# Nanobody mutations against a Pseudomonas aeruginosa copper-binding protein

The target is a copper-binding protein from Pseudomonas aeruginosa.

Target sequence: MKTRYLYATLLLALTFGAQAETMPGMAMEDMQTQQAAATATAEGTVKAIAPDRASITVAHGAVPTLRWPPMTMRFKITPEQSHGLTVGDRVTFDFRVDAGAASIVAIRRQ

Starting nanobody, numbered sequentially along the chain: QVQLVESGGGLVQAEGSLRLSCLVSGDVTELILIGWYRQAPGKQREFVARIDGDDGTEYADSVRGRFTISKDNSKKTLYLQMGSLQPEDTAVYYCRLNLTRVYWGQGTQVTVSS

Predicted starting complex, target first:
Amino acid sequence: MKTRYLYATLLLALTFGAQAETMPGMAMEDMQTQQAAATATAEGTVKAIAPDRASITVAHGAVPTLRWPPMTMRFKITPEQSHGLTVGDRVTFDFRVDAGAASIVAIRRQ
Amino acid sequence: QVQLVESGGGLVQAEGSLRLSCLVSGDVTELILIGWYRQAPGKQREFVARIDGDDGTEYADSVRGRFTISKDNSKKTLYLQMGSLQPEDTAVYYCRLNLTRVYWGQGTQVTVSS
Repeated sequence: MKTRYLYATLLLALTFGAQAETMPGMAMEDMQTQQAAATATAEGTVKAIAPDRASITVAHGAVPTLRWPPMTMRFKITPEQSHGLTVGDRVTFDFRVDAGAASIVAIRRQ
Repeated sequence: QVQLVESGGGLVQAEGSLRLSCLVSGDVTELILIGWYRQAPGKQREFVARIDGDDGTEYADSVRGRFTISKDNSKKTLYLQMGSLQPEDTAVYYCRLNLTRVYWGQGTQVTVSS
């Protein structure tokens, strides 16, 4: 048997051993956290609804997962999601932040 | 990755004006929750001005009426127009963005001479 086959097999085995020490999930998780949209939950009072009902302004409580203090913020919404909402409503909502835009994922009156 | 780069700092005499810029690179389409902080030598970093989540503006009392924050989303640029500058405005000025995490720029030096 030619020794070059055994030599090639040993090199492949050595490379598999190093794979356990790389932390691809750690680097990917850091990048995914910074690249992926963040979803969060908040409560607040509807302060305004745009005439086309494509955005709402909510004075909401803190959002600790994003390190947001209580503040007033504009959220994109669909007319279907905004159905039945009025200014002054207390709401609980899930939202997503992506590329500096905040969008309602789910919203309900309390 | 999001990066913030400040520019427009320099040396100016008291009562003078400067305009700072902060260029935002990366996947950011709306400039909200973005603002300016400053740090004088030997002092803690302090808030200057911010664009809030409803596009409203907030100012520290020490700069209200003298400084104006503004933005151009199409150029991904935040501005700080500084007027009636005083020696106590001398500091390194930092751009800060807080969306899903906090981003800081490297800072630009503003020096106001009497």

All structures and outcomes here come from computation, and no affinity has been measured.

## Trial 1: Val28 to Gly and Asp55 to Glu

Changing Val28 in CDR1 to Gly and Asp55 in CDR2 to Glu is expected to reduce affinity. In the parent, the best design so far, Val28 grazes target Ala99 and Asp55 forms a salt bridge with target Arg74. Glu keeps the charge and Gly may loosen the loop, but the variant has no reliable pose to show which change matters.

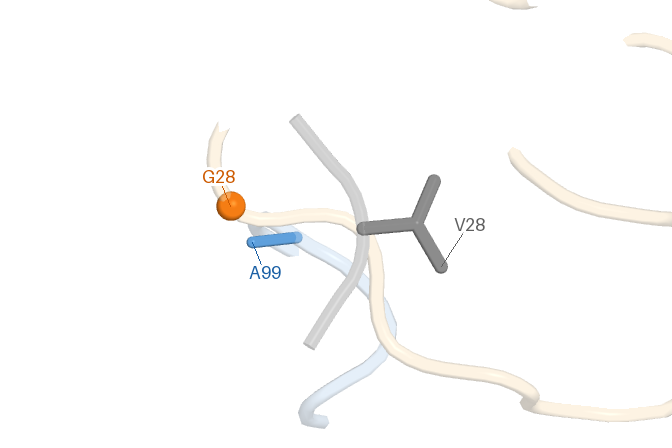
Val28 to Gly near target Ala99, overlaid on the parent's pose, with the old side chain gray, the new residue orange and the target blue. Here and below, any dashes link polar atoms that lie close in one sampled model; some don't hold up in repeat predictions, and the text doesn't count them.

## Trial 2: Leu33 to Trp and Gly53 to Val

Leu33 to Trp in CDR1, with Gly53 to Val in CDR2, is predicted to destabilize the complex. The parent's Leu33 rests against target Trp68, Met71 and Met73, while Gly53 makes a backbone hydrogen bond with target Arg74. Both replacements add bulk and could crowd the interface, though no dependable pose emerges.

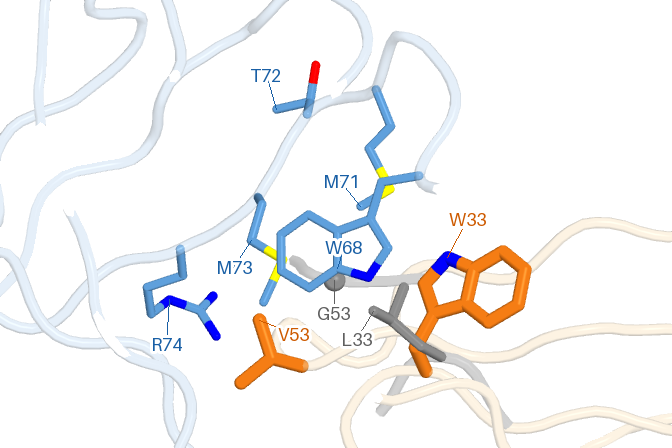
Leu33 to Trp and Gly53 to Val, overlaid on the parent's pose, with target Trp68, Met71, Met73 and Arg74.

## Trial 3: Val28 to His and Asp55 to Gly

The variant with Val28 to His and Asp55 to Gly is expected to be a weaker binder. Gly cannot form the salt bridge to target Arg74, and His puts a polar ring near target Ala99. The pose is uncertain, and either change could be responsible.

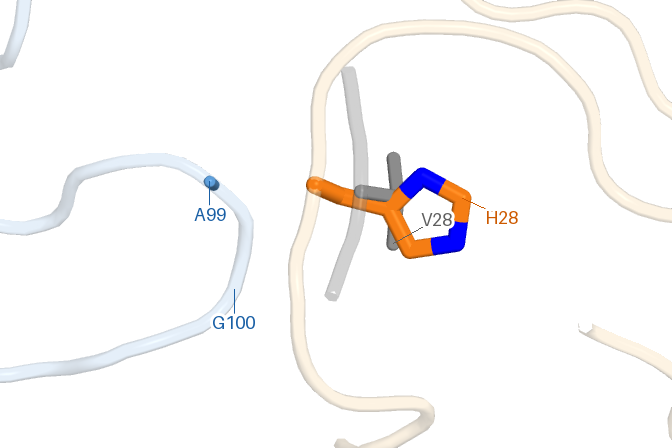
Val28 to His, overlaid on the parent's pose, beside target Ala99 and Gly100.

## Trial 4: Val28 to Ala and Glu30 to Ser

Two CDR1 mutations, Val28 to Ala and Glu30 to Ser, are together expected to reduce affinity. Both original residues lightly touch target Ala99, and Glu30 also brushes target Gly100. Such faint contacts do not explain why the variant lacks a trustworthy pose.

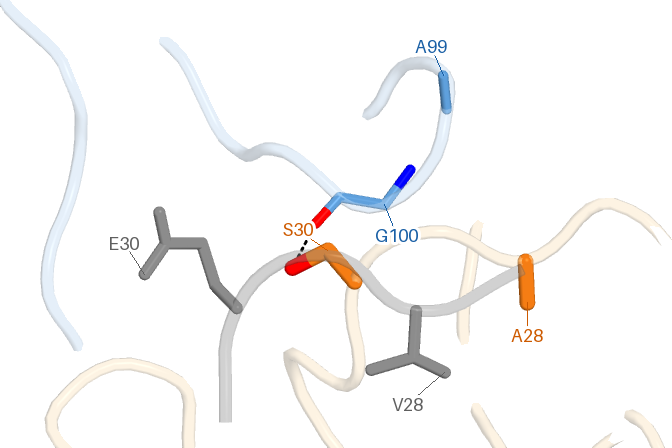
Val28 to Ala and Glu30 to Ser, with target Ala99 and Gly100.

## Trial 5: Val28 to Ile and Arg101 to Lys

Val28 to Ile, paired with Arg101 to Lys in CDR3, leaves predicted affinity about the same. The pose shifts, and Ile28 skims target Ala99 and Gly100. Lys101 loses the hydrogen bond and packing that Arg made with target Gln34. Ile, unlike Gly, His or Ala, keeps Val's branched hydrophobic shape, which may suit position 28, although it is never mutated alone.

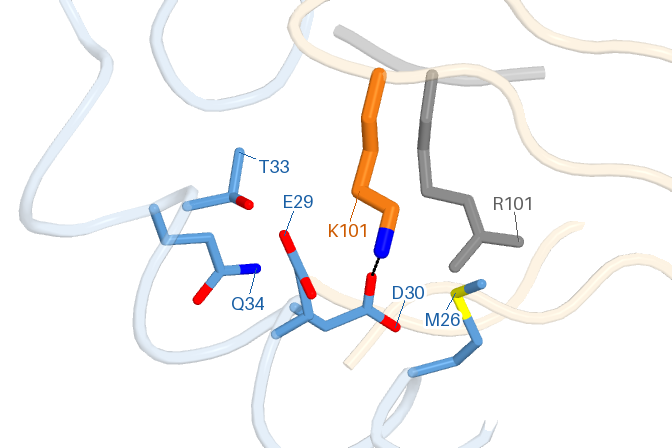
Arg101 to Lys, with target residues including Thr33 and Gln34.

## Trial 6: Arg101 to Lys

On its own, Arg101 to Lys is predicted to leave the complex about as stable as before. The contact with target Gln34 again disappears with nothing steady replacing it, so it seems to contribute little. The starting design remains the parent.

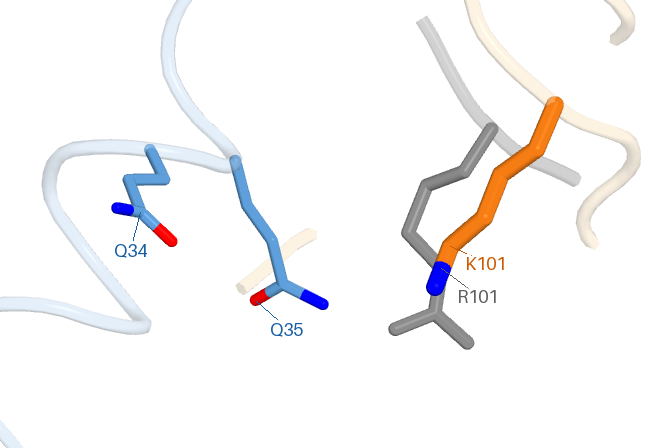
Arg101 to Lys near target Gln34 and Gln35.

## Trial 7: Asp52 to Ile

Mutating Asp52 in CDR2 to Ile is expected to enhance affinity greatly. Asp had no stable target contact, whereas Ile packs against target Met71. A hydrocarbon side chain plausibly suits methionine better than a carboxylate, which is costly to strip of water.

The pose also shifts. Binder Ile32 gains target Trp68, binder Leu33 trades target Met71 and Met73 for Pro69, and binder Asp54 settles against target Met73. The salt bridge from binder Asp55 is lost, so it appears dispensable in this arrangement. The variant becomes the parent.

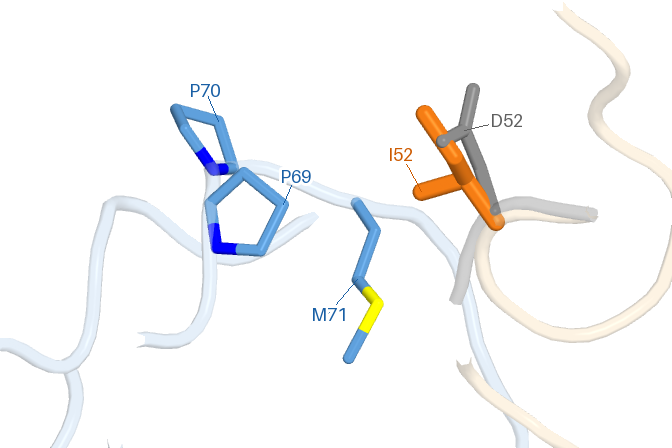
Asp52 to Ile, with the old binder overlaid on the new pose, beside target Pro69, Pro70 and Met71.

## Trial 8: Asp54 to Gly and Leu99 to Ile

Asp54 to Gly in CDR2 and Leu99 to Ile in CDR3 are jointly predicted to stabilize the complex. Asp54 had packed against target Met73 and Arg74, hydrogen-bonded to the target backbone at Thr72 and Arg74, and formed a salt bridge with Arg74. Gly keeps none of this. In the shifted pose, Ile99 retains Leu's backbone hydrogen bond to target Trp68 but not its packing on target Gly100.

These losses do not explain the gain. Gly may relax the CDR2 turn, but neither mutation is tested alone. Both are carried into the new parent.

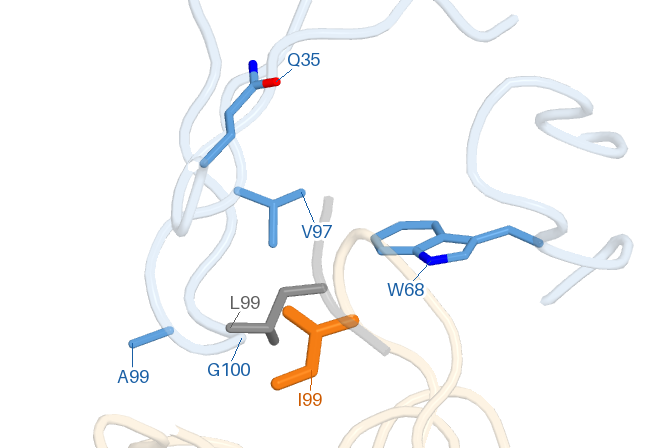
Leu99 to Ile, with target Trp68, Val97, Ala99 and Gly100.

## Trial 9: Gly53 to Ala

With Gly53 changed to Ala, the nanobody is expected to be a much weaker binder. Gly53 lies lightly against target Met71, Thr72 and Met73, but Ala53 meets target Leu66 in a different pose. The original arrangement may lack room for even a methyl group, or need a backbone shape that favors glycine.

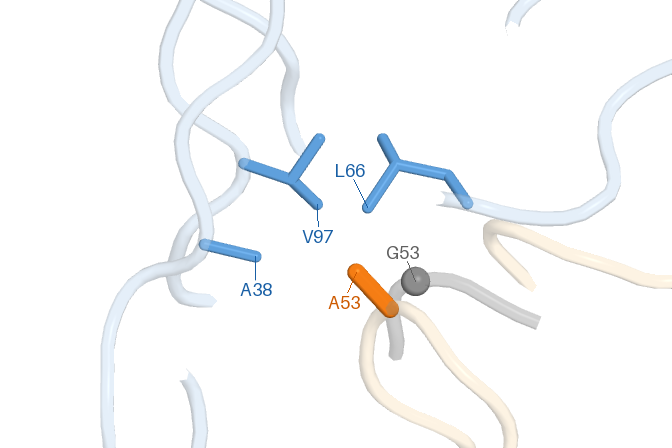
Gly53 to Ala, with the old binder overlaid on the new pose, near target Ala38, Leu66 and Val97.

## Trial 10: Asp27 to Asn and Ile52 to Leu

Combining Asp27 to Asn in CDR1 with Ile52 to Leu is expected to reduce affinity. Asn removes a negative charge near target Asp98, and Leu still contacts target Met71. The pose shifts, however. Binder Ile32, Leu33 and Ile99 gain packing, while binder Asn98 loses its hydrogen bonds to the backbone of target Leu66 and Arg67, and binder Thr100 leaves target Val97. Those CDR3 contacts may be worth more than the new ones.

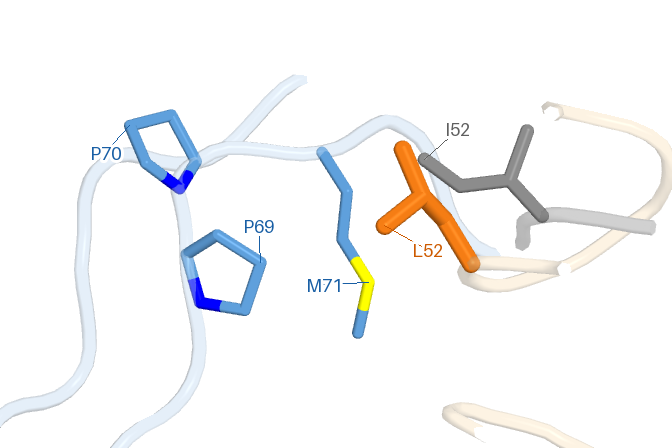
Ile52 to Leu beside target Pro69, Pro70 and Met71.

## Trial 11: Ile99 to Arg and Tyr103 to Glu

The CDR3 mutations Ile99 to Arg and Tyr103 to Glu are predicted to destabilize the complex. The nanobody docks differently, with Arg99 contacting target Met71 and the backbone of target Arg74 in place of Trp68. Glu103 loses Tyr's slight contact with target Thr33. Two new charges may be hard to accommodate in the parent's arrangement.

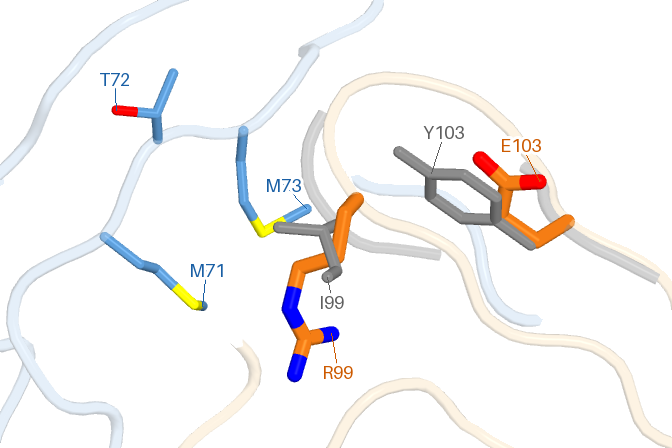
Ile99 to Arg and Tyr103 to Glu, with the old binder overlaid on the new pose, and target Met71, Thr72 and Met73.

## Trial 12: Gly53 to Asn and Ile99 to Leu

Gly53 to Asn, together with a return from Ile99 to Leu, is expected to reduce affinity sharply. In a shifted pose, Asn53 hydrogen-bonds to target Arg74, Leu99 keeps the backbone bond to target Trp68, and binder Ile32 gains target Gly100. The contacts do not account for the decline, but the Ala result makes losing Gly53 the likelier cause.

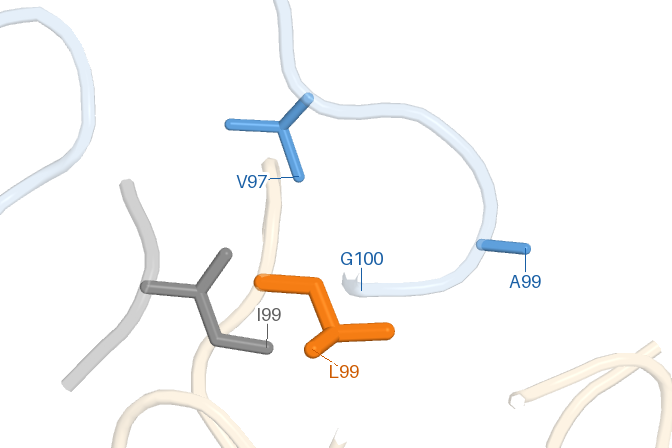
Ile99 to Leu near target Val97, Ala99 and Gly100.

## Trial 13: Gly53 to Val

Gly53 to Val, now alone, is predicted to destabilize the complex severely. No credible pose is found. A branched side chain may obstruct the approach to target Met71, Thr72 and Met73, or strain the loop.

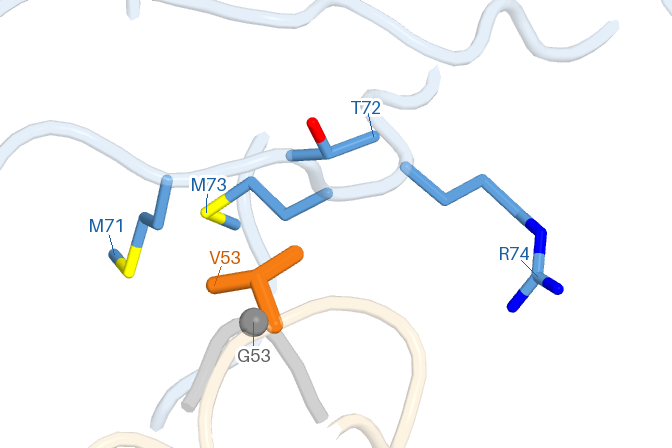
Gly53 to Val, overlaid on the parent's pose, with target Met71, Thr72, Met73 and Arg74.

## Trial 14: Gly53 to Met

The Gly53 to Met variant is expected to be a far weaker binder, and its pose is also unresolved. Small, polar, branched and flexible replacements have all fared poorly, suggesting that this position needs glycine itself.

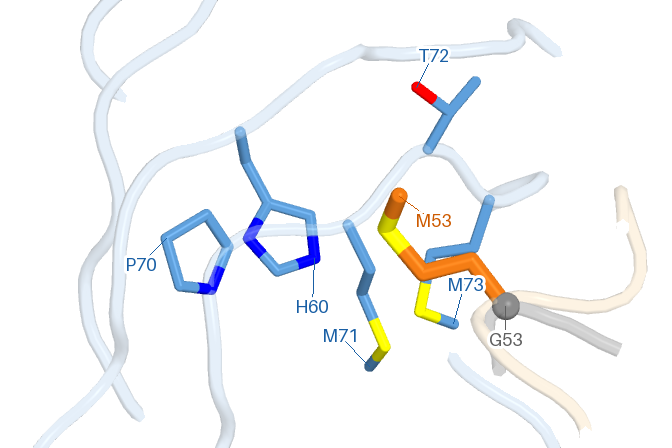
Gly53 to Met, overlaid on the parent's pose, with target His60, Pro70, Met71, Thr72 and Met73.

## Trial 15: Asp27 to Glu

Asp27 to Glu is expected to have little effect on affinity. As the pose shifts, Glu27 brushes target Ala99 and avoids Asp's close approach to target Asp98. That like-charge pairing therefore seems to cost little, and the parent is kept.

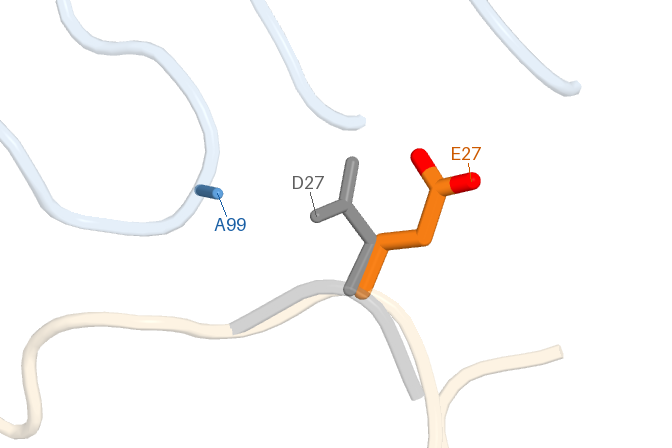
Asp27 to Glu near target Ala99.

## Trial 16: Thr100 to Asp

Replacing Thr100 in CDR3 with Asp is predicted to destabilize the complex strongly. Thr nestles against target Ala38, Leu66 and Val97, while Asp only grazes target Arg74 in a different pose. The nonpolar patch probably accepts threonine's methyl group but disfavors a charge.

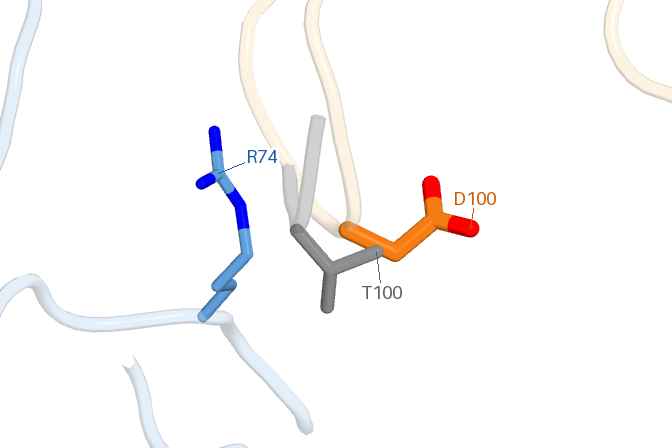
Thr100 to Asp, with the old binder overlaid on the new pose, near target Arg74.

## Trial 17: Asn98 to Asp and Thr100 to Glu

A large drop in affinity is expected from Asn98 to Asp with Thr100 to Glu. Asn's amide can donate hydrogen bonds to the backbone of target Leu66 and Arg67, which a carboxylate cannot. The nanobody repositions, with Asp98 forming a salt bridge to target Arg74 and Glu100 lightly touching target Thr57, Met73 and Arg74. The new ion pair apparently cannot replace the lost CDR3 contacts.

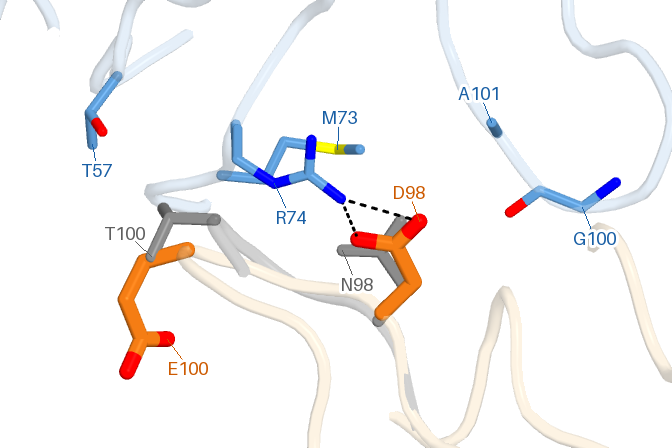
Asn98 to Asp and Thr100 to Glu, with the old binder overlaid on the new pose, and target Thr57, Met73 and Arg74.

## Trial 18: Asp27 to Thr and Arg101 to Asp

Asp27 to Thr with Arg101 to Asp is expected to give a much weaker binder. The pose shifts, leaving Thr27 in slight contact with target Ala99. Arg101 had rested on target Thr33, whereas Asp101 forms a salt bridge with target Arg67. This pairing may pull CDR3 out of place, but the two mutations cannot be separated.

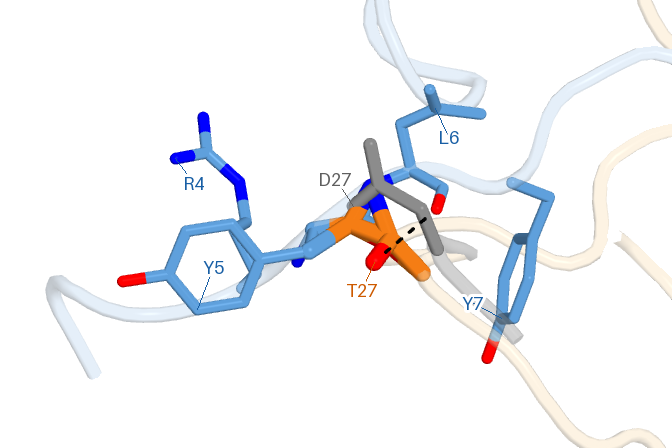
Asp27 to Thr, with the old binder overlaid on the new pose, and target Arg4, Tyr5, Leu6 and Tyr7.

## The final design

The best design is that of trial 8, carrying Asp52 to Ile, Asp54 to Gly and Leu99 to Ile. It has a confidently modelled interface and is expected to be a much stronger binder than the starting nanobody.

Final sequence: QVQLVESGGGLVQAEGSLRLSCLVSGDVTELILIGWYRQAPGKQREFVARIIGGDGTEYADSVRGRFTISKDNSKKTLYLQMGSLQPEDTAVYYCRLNITRVYWGQGTQVTVSS

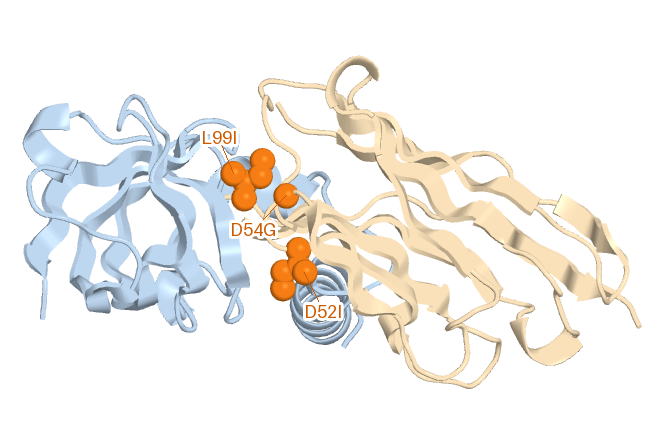
The final complex, with the target pale blue, the binder pale orange and the mutated side chains as orange spheres.

## What the target wants

The predictions favor hydrophobic packing along the target stretch from Trp68 to Met73, supplied by binder Ile32, Leu33 and Ile52, with Ile52 the clearest single gain. They favor glycine at binder position 53 and support Gly54 and Ile99 as a pair. In CDR3, they favor a hydrogen-bond donor such as Asn98 facing the backbone of target Leu66 and Arg67, a backbone bond from Ile99 to target Trp68, and a small, uncharged Thr100 against target Ala38, Leu66 and Val97. Binder Thr29 and Glu30 add backbone bonds to target Ala99.

The changes to avoid are any side chain at binder position 53, an acid at position 100 and, less certainly, new charges elsewhere in CDR3. In these models, salt bridges to target Arg67 or Arg74 are a poor trade for that nonpolar packing and backbone hydrogen bonding.